The starting design is a nanobody aimed at a DUF5615 domain-containing protein from Mesorhizobium.

Target: MAWVRLTNDPADVAEVAQDWARSAHSKFLVDENLGPEVARVLRDQGFNVRDVWQEGLDGKSDEAVFQHAWRTRRILLTHDTDFMDDRSFPEHSNAGVVVLPGGHGNDEALGKALAMLVSYMGRMPEIWRKSKIIITANGEMTIRCRQDDGRMGIQRYRVRQGVSEIWEDK

Starting nanobody: EVQLVESGGGLVQAGGSLGLSCSASGLTVRYAITGWYRQAPGKQREFVARIFNFGSTDYADTVKGRFTISRDNAKNTVYLQMNSLKPEDTAVYYCSSFAVFTRPYWGQGTLVTVSS

Predicted structure:
């Protein structure tokens, strides 16, 4: 098992940012356990972003928040790893979940995680449905999603000094 | 350096079939989103088909049921099988691919001509 380059070219942040306008069609629901900075940064990037207070979900259960995200076709942003549990938050009603690093006192890790999120989300917003994603404080992204062979797939990514890498289990 | 090389274009009679290939180097198609786009003279480039990193597929309505995208990860190659071809399918077909956190890469294109 090793980190391998996704390409033999360096990542080009400027060209990734040019794809950003297409990601403006991605819609997000920001959970109450994230600070208001998350929604503000995403809105400034042109995303359609709502938080749980705007949607009338304040004080509602995590299950209600998850179902609302599905019904409104919004990718749920949270720092609560409980949403990764497929028993409580099943695949068939998963509009997409992204767990961001929890964050007060670690603004750099959250900023890096948001940059990774924007870069990934700016490509193909429709692929996020049924996915459960963790972005860690050390800048790794793990995507869990059903494969076309019916098995659950996991892909692990990181960006280091402009180089995009994937973890290969060979 | 990333390169995408399309092949398999040519002249075919209406109702016929043609298979296109996109061979990648410098990028691993298993972890990329790879698609086919086409451009007829005087028209805008349009989406045809794509295969996602987890293996699901998506098609333009105009080609559903006639075209099939697939990939061979061992050969690092993506294919477009085109059946029941129509004169309206005449275009230059481009392969495009990007991995997570990379810019999109494009091939040079391969011409498909469907005669009546």

Residues are numbered sequentially along each chain, without an antibody numbering scheme. All structures and binding outcomes here come from computer predictions, not measurements.

All three binder loops meet the target. In CDR1, Tyr31 lies against target Leu6 and Ile166 and hydrogen-bonds to target Glu168. In CDR2, Asn53 hydrogen-bonds to target Gln155, while Phe54 rests on target Ile143, Cys145, Gly153 and Gln155. In CDR3, Phe98, Val100 and Phe101 cover a largely nonpolar surface including target Met116, Tyr120, Met124, Met141 and Tyr157.

## Round 1

With Y31S/I33Q/F101P, predicted binding is far weaker than for the starting design. No reliable pose emerges. Two aromatic rings disappear, along with Ile33's contact with target Met124, and any of these losses could matter.

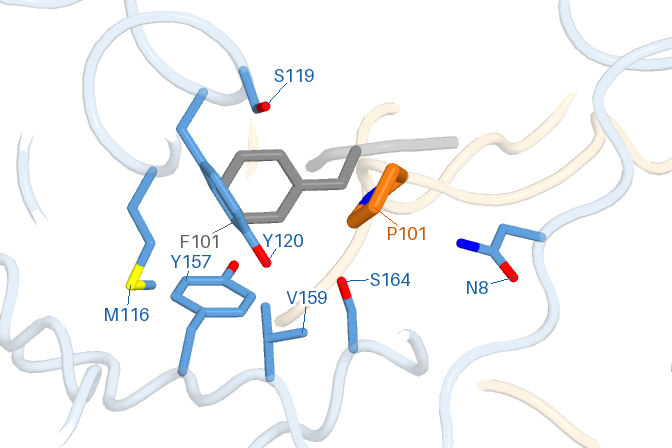
F101P near target Met116, Tyr157 and Val159, with the old side chain gray, the new one orange and target residues blue. Throughout, dashed lines are the polar contacts of just the one model drawn; only those that persist from model to model count as bonds in the text.

## Round 2

If the binder takes R50W/F54Y/T102Q, the complex is expected to form much less readily. The substitutions alter residues that touch target Met124, Cys145 and Thr7, respectively, but without a trustworthy pose the cause stays open.

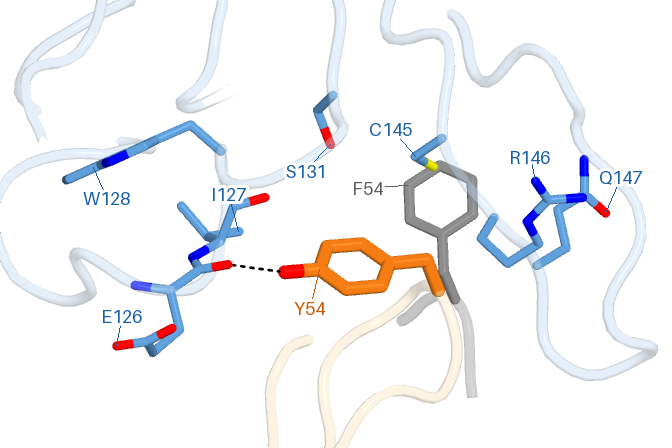
F54Y near target Ile127, Trp128 and Cys145.

## Round 3

Following F52Y/F101L/T102Q, the modelled complex is less stable. Gln102 adds hydrogen bonds to target Arg123 and Ser164, but Tyr52 loses target Met124, and Leu101 keeps only target Met116 and Val159. The new bonds apparently cannot repay the lost packing.

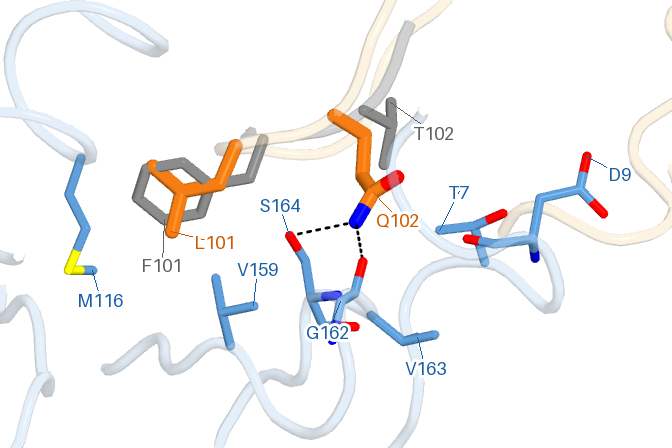
F101L/T102Q near target Thr7, Met116, Val159 and Ser164.

## Round 4

With N53P/F98W, predicted binding suffers badly, and the binder cannot be placed reliably. Proline lacks both the side-chain amide and the backbone NH of Asn53, the partner of target Gln155. Tryptophan enlarges the ring beside target Arg123 and Met124. This round cannot separate the two effects.

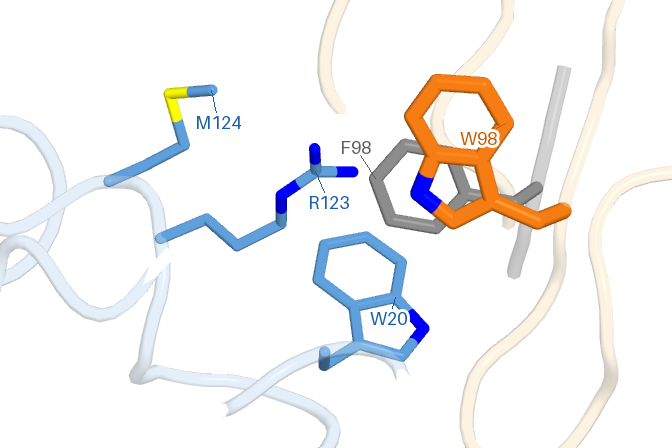
F98W near target Trp20, Arg123 and Met124.

## Round 5

For the R50F/F101P variant, computed affinity declines sharply, again without a dependable pose. Both variants carrying Pro101 behave this way, suggesting that the loop needs the ring's reach or a less constrained backbone. Replacing Arg50, beside target Met124, may also contribute.

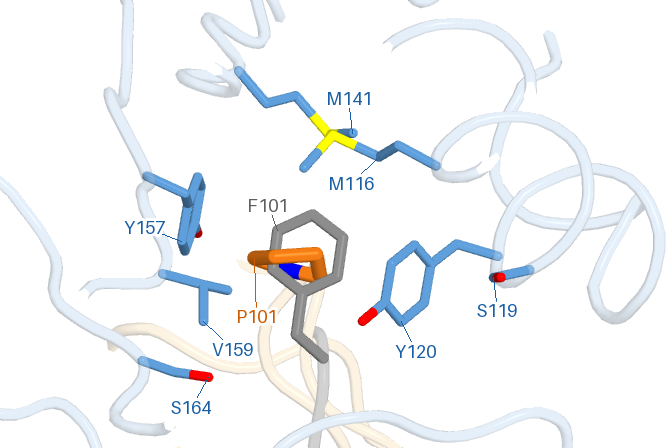
F101P near target Met116, Met141 and Tyr157.

## Round 6

F98W/V100I/Y105H strengthens predicted binding and becomes the best design so far. Trp98 leaves target Arg123, keeps Met124 and reaches Trp20, Ser119 and Tyr120. Ile100 retains target Tyr120 and Tyr157 and adds a backbone hydrogen bond to target Ser164. His105 trades contact with target Thr7 for a hydrogen bond to Asp9.

Broader nonpolar coverage and new polar bonds plausibly share the credit. Since Trp98 is acceptable here, Pro53 becomes the likelier problem in round 4.

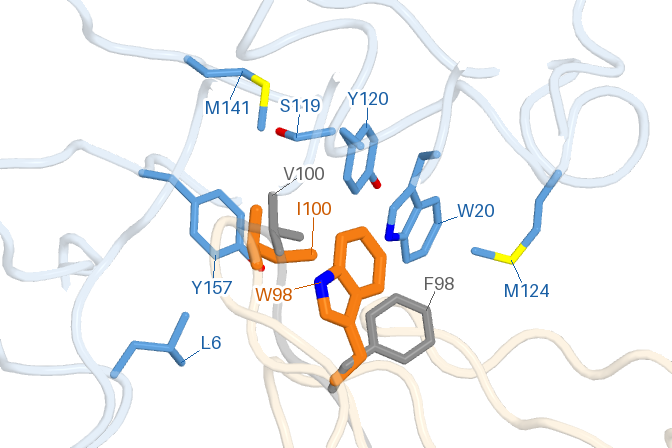
V100I/F98W near target Trp20, Tyr120, Met124 and Tyr157.

## Round 7

If the binder also takes F52T/P104E, the complex is predicted to form more readily, and both substitutions are carried forward. Pro104 had no steady partner, whereas the negative Glu104 forms a salt bridge with target Arg123. The smaller Thr52 gives up target Met124 but keeps Ile127, while binder Arg50 gains target Ile127 and binder Trp98 gains target Trp128. Charge pairing and repacking may both help.

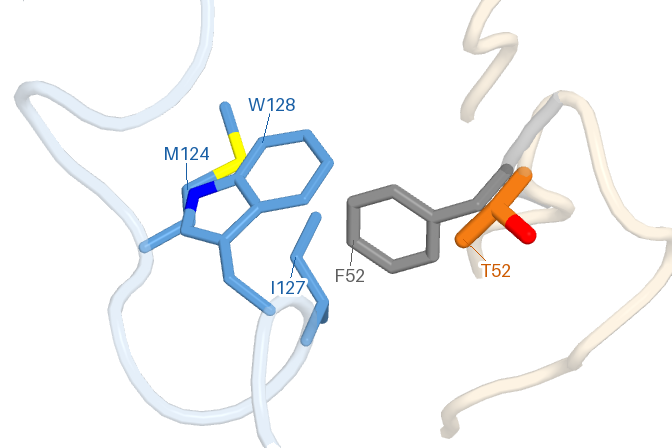
F52T near target Met124, Ile127 and Trp128.

## Round 8

Following F54Y/D58G, the modelled complex is far less stable than the best design so far. Tyr54 loses target Gly153 and the backbone hydrogen bond to target Asp148. Position 58 has no steady contact before or after. The added hydroxyl may fit poorly, though glycine could also loosen the loop.

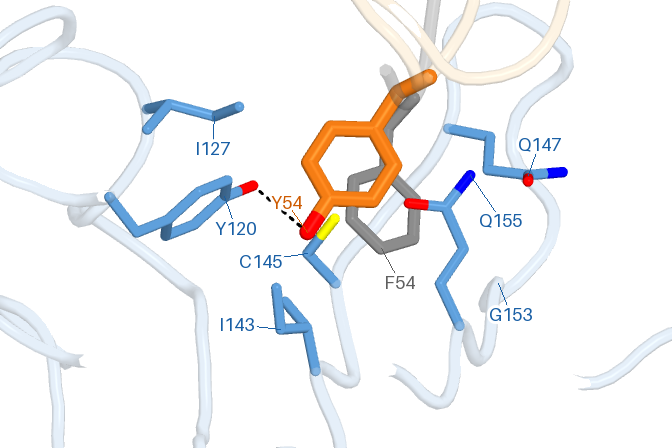
F54Y near target Ile143, Cys145, Gly153 and Gln155.

## Round 9

With N53Y/G55N, predicted binding suffers heavily. Asn53 by now hydrogen-bonds to target Tyr120, Gln155 and Tyr157, whereas Tyr53 merely leans on target Trp128 and Gln155. Position 55 still only grazes target Asp148, to which Phe54 loses its backbone bond. A bulky ring seems a poor replacement for a compact polar network.

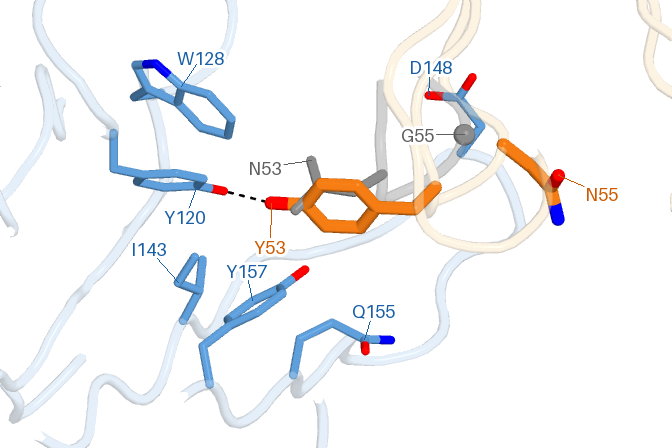
N53Y/G55N near target Tyr120, Asp148, Gln155 and Tyr157.

## Round 10

For the Y31I/I100N/E104Y variant, expected affinity falls steeply, and no credible pose is found. The substitutions remove the groups that bond to target Glu168 and Arg123, and make polar a side chain that lay against target Tyr120 and Tyr157.

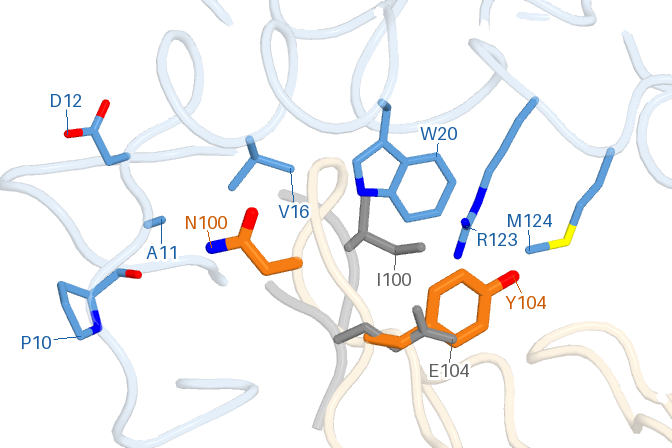
I100N/E104Y laid onto the earlier design's pose, near target Val16, Trp20 and Arg123.

## Round 11

Y31L/E104K leaves predicted binding much weaker. Leu31 keeps target Leu6 and Ile166 but loses Gln155 and the hydrogen bond to Glu168. Lys104 reverses the charge that paired with target Arg123 and finds no steady partner. A new salt bridge from binder Arg30 to target Glu168 evidently does not compensate.

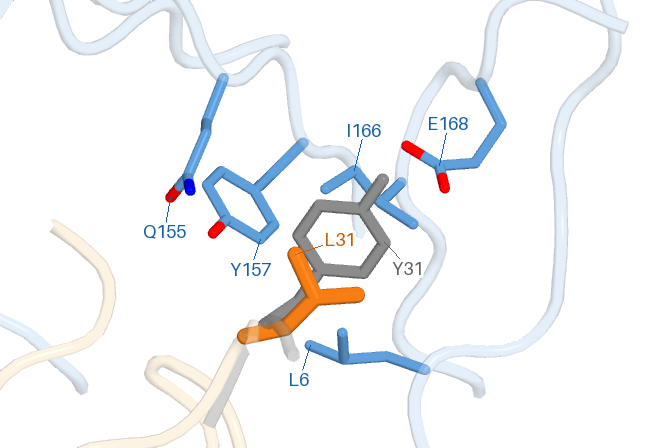
Y31L near target Leu6, Ile166 and Glu168.

## Round 12

If the binder takes N53P/W98E/F101L, the complex is expected to form far less readily. Pro53 loses every hydrogen bond that Asn53 made. Glu98 pairs with target Arg123 but abandons target Trp20, Tyr120 and Trp128. Leu101 shifts toward target Val16, Ala115 and Ser119, away from Met141 and Tyr157. The new contacts seem not to offset the lost polar and aromatic ones.

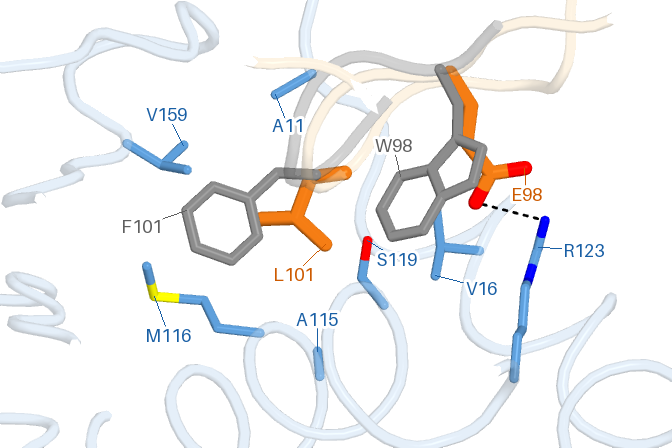
F101L/W98E near target Val16, Met116, Ser119 and Arg123.

## Round 13

Following F54L/I100L, the modelled complex is less stable. Leu100 reproduces the contacts of Ile100, while Leu54 retains only target Gln155 and loses the backbone bond to target Asp148. This points to the missing ring at position 54.

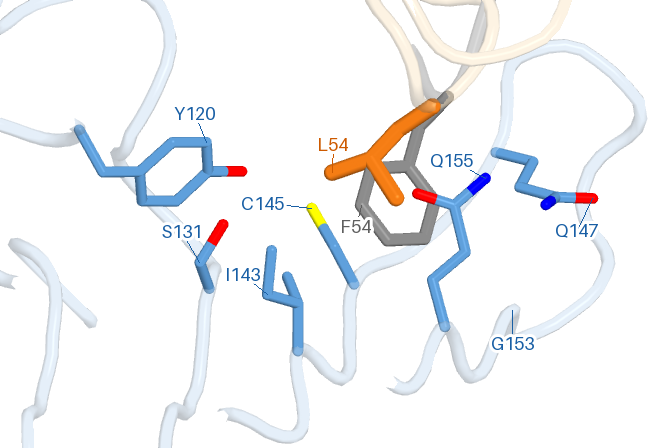
F54L near target Ile143, Cys145 and Gln155.

## Round 14

With L27I/Y31S, predicted binding suffers. Position 27 only brushes target Leu6 and Thr7 either way. Ser31 scarcely reaches target Leu6, Ile166 and Glu168, and binder Thr28 loses its backbone bond to target Leu6. Serine is probably too short for tyrosine's role.

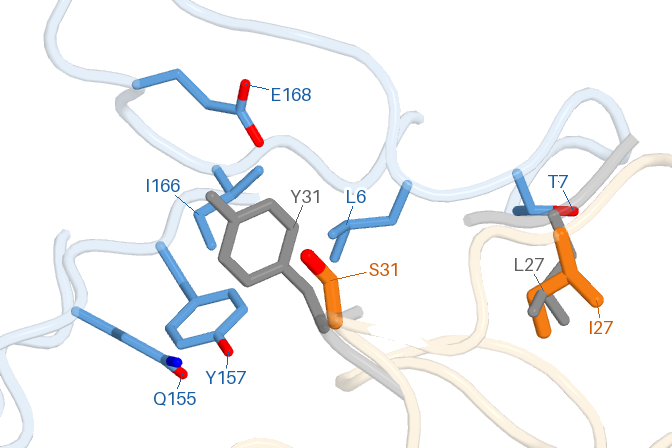
Y31S/L27I near target Leu6, Thr7, Ile166 and Glu168.

## Round 15

For the L27A/A99F variant, computed affinity holds roughly steady, and neither substitution is kept. Ala27 settles against target Thr7 and Phe99 adds target Leu6, while binder Gly26 loses a backbone bond to target Thr7. Gains and losses may cancel.

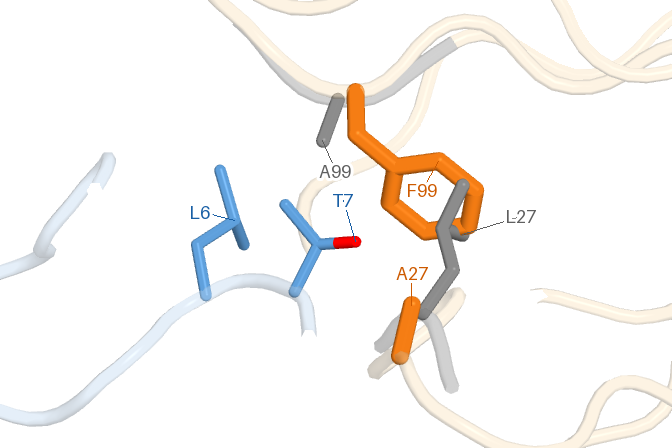
A99F/L27A near target Leu6 and Thr7.

## Round 16

A99V/T102G strengthens predicted binding and becomes the best design so far. Val99 touches target Leu6 as well as Thr7. Gly102 gives up target Thr7 and Ala11, but binder Arg103 now meets target Ala11 and binder Phe101 gains target Arg158. Phe99 also reached target Leu6 without a net gain, so valine's compact shape or glycine's flexibility may be what helps.

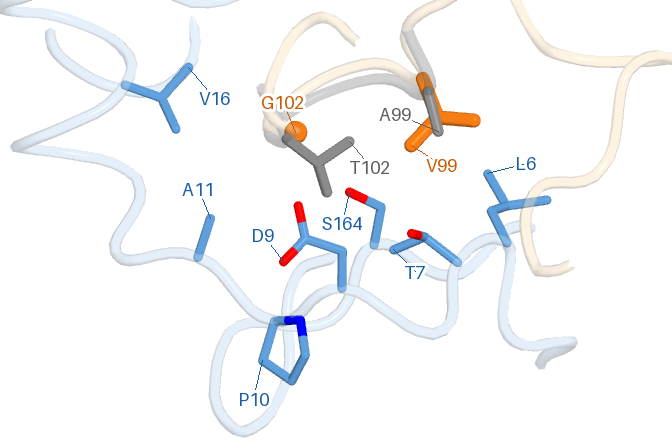
T102G/A99V near target Leu6, Thr7 and Ala11.

## Round 17

If the binder takes F54H/R103Y, the complex is predicted to form much less readily. His54 keeps the backbone bond to target Asp148 but packs only against target Cys145. Tyr103 exchanges a salt bridge with target Asp9 for hydrogen bonds to target Asp12 and Glu15. Both the reduced packing and the lost charge pair could contribute.

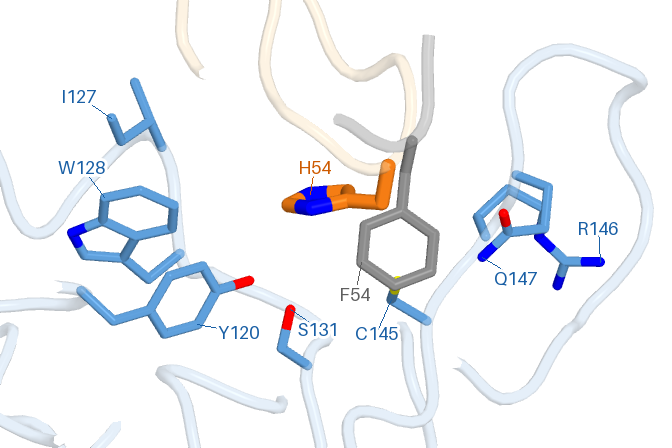
F54H near target Ile127, Trp128 and Cys145.

## Round 18

Following G55A/I100Y, the modelled complex is less stable. Ala55 gains contact with target Asp148, and Tyr100 extends to target Met116 and Met141. However, binder Phe101 loses target Met141, Tyr157 and Arg158, suggesting that the larger ring crowds out its neighbour.

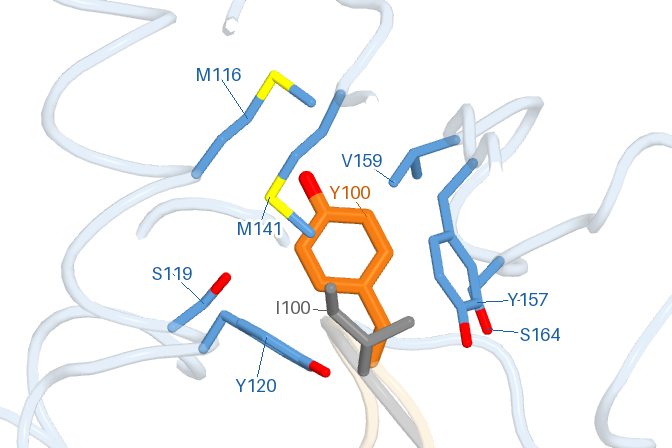
I100Y near target Met116, Tyr120, Met141 and Tyr157.

## What the target favors

The best design overall comes from round 16 and carries F52T/F98W/A99V/V100I/T102G/P104E/Y105H. It is predicted to bind far better than the start, with a confidently modelled interface.

Final nanobody: EVQLVESGGGLVQAGGSLGLSCSASGLTVRYAITGWYRQAPGKQREFVARITNFGSTDYADTVKGRFTISRDNAKNTVYLQMNSLKPEDTAVYYCSSWVIFGREHWGQGTLVTVSS

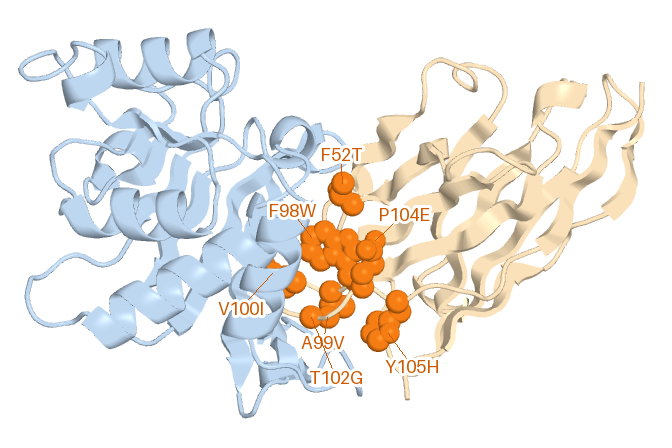
The final complex, with the target pale blue, the binder pale orange and side chains that differ from the start as orange spheres.

Because substitutions came in groups, the role of each position is an inference. The predictions favor a nonpolar CDR3 core: Trp98 against target Trp20 and Tyr120, a medium-sized Ile100 against target Tyr120 and Tyr157, and Phe101 against target Met116, Met141 and Tyr157. Compact Val99 and Gly102 suit its edges. Around that core, they favor complementary polar groups, with binder Glu104 facing target Arg123, and binder Arg103 and His105 facing target Asp9.

In the other loops, they favor keeping Tyr31 for both packing and its bond to target Glu168, Asn53 for its hydrogen bonds to target Tyr120, Gln155 and Tyr157, and Phe54 for its fit against target Ile143 and Cys145. A small threonine serves at position 52, beside target Ile127.

The predictions argue against proline at binder positions 53 or 101, smaller side chains at 31 or 101, a positive charge at 104, and even close relatives of phenylalanine at 54. Extra bulk appears useful only where it leaves neighbouring contacts in place.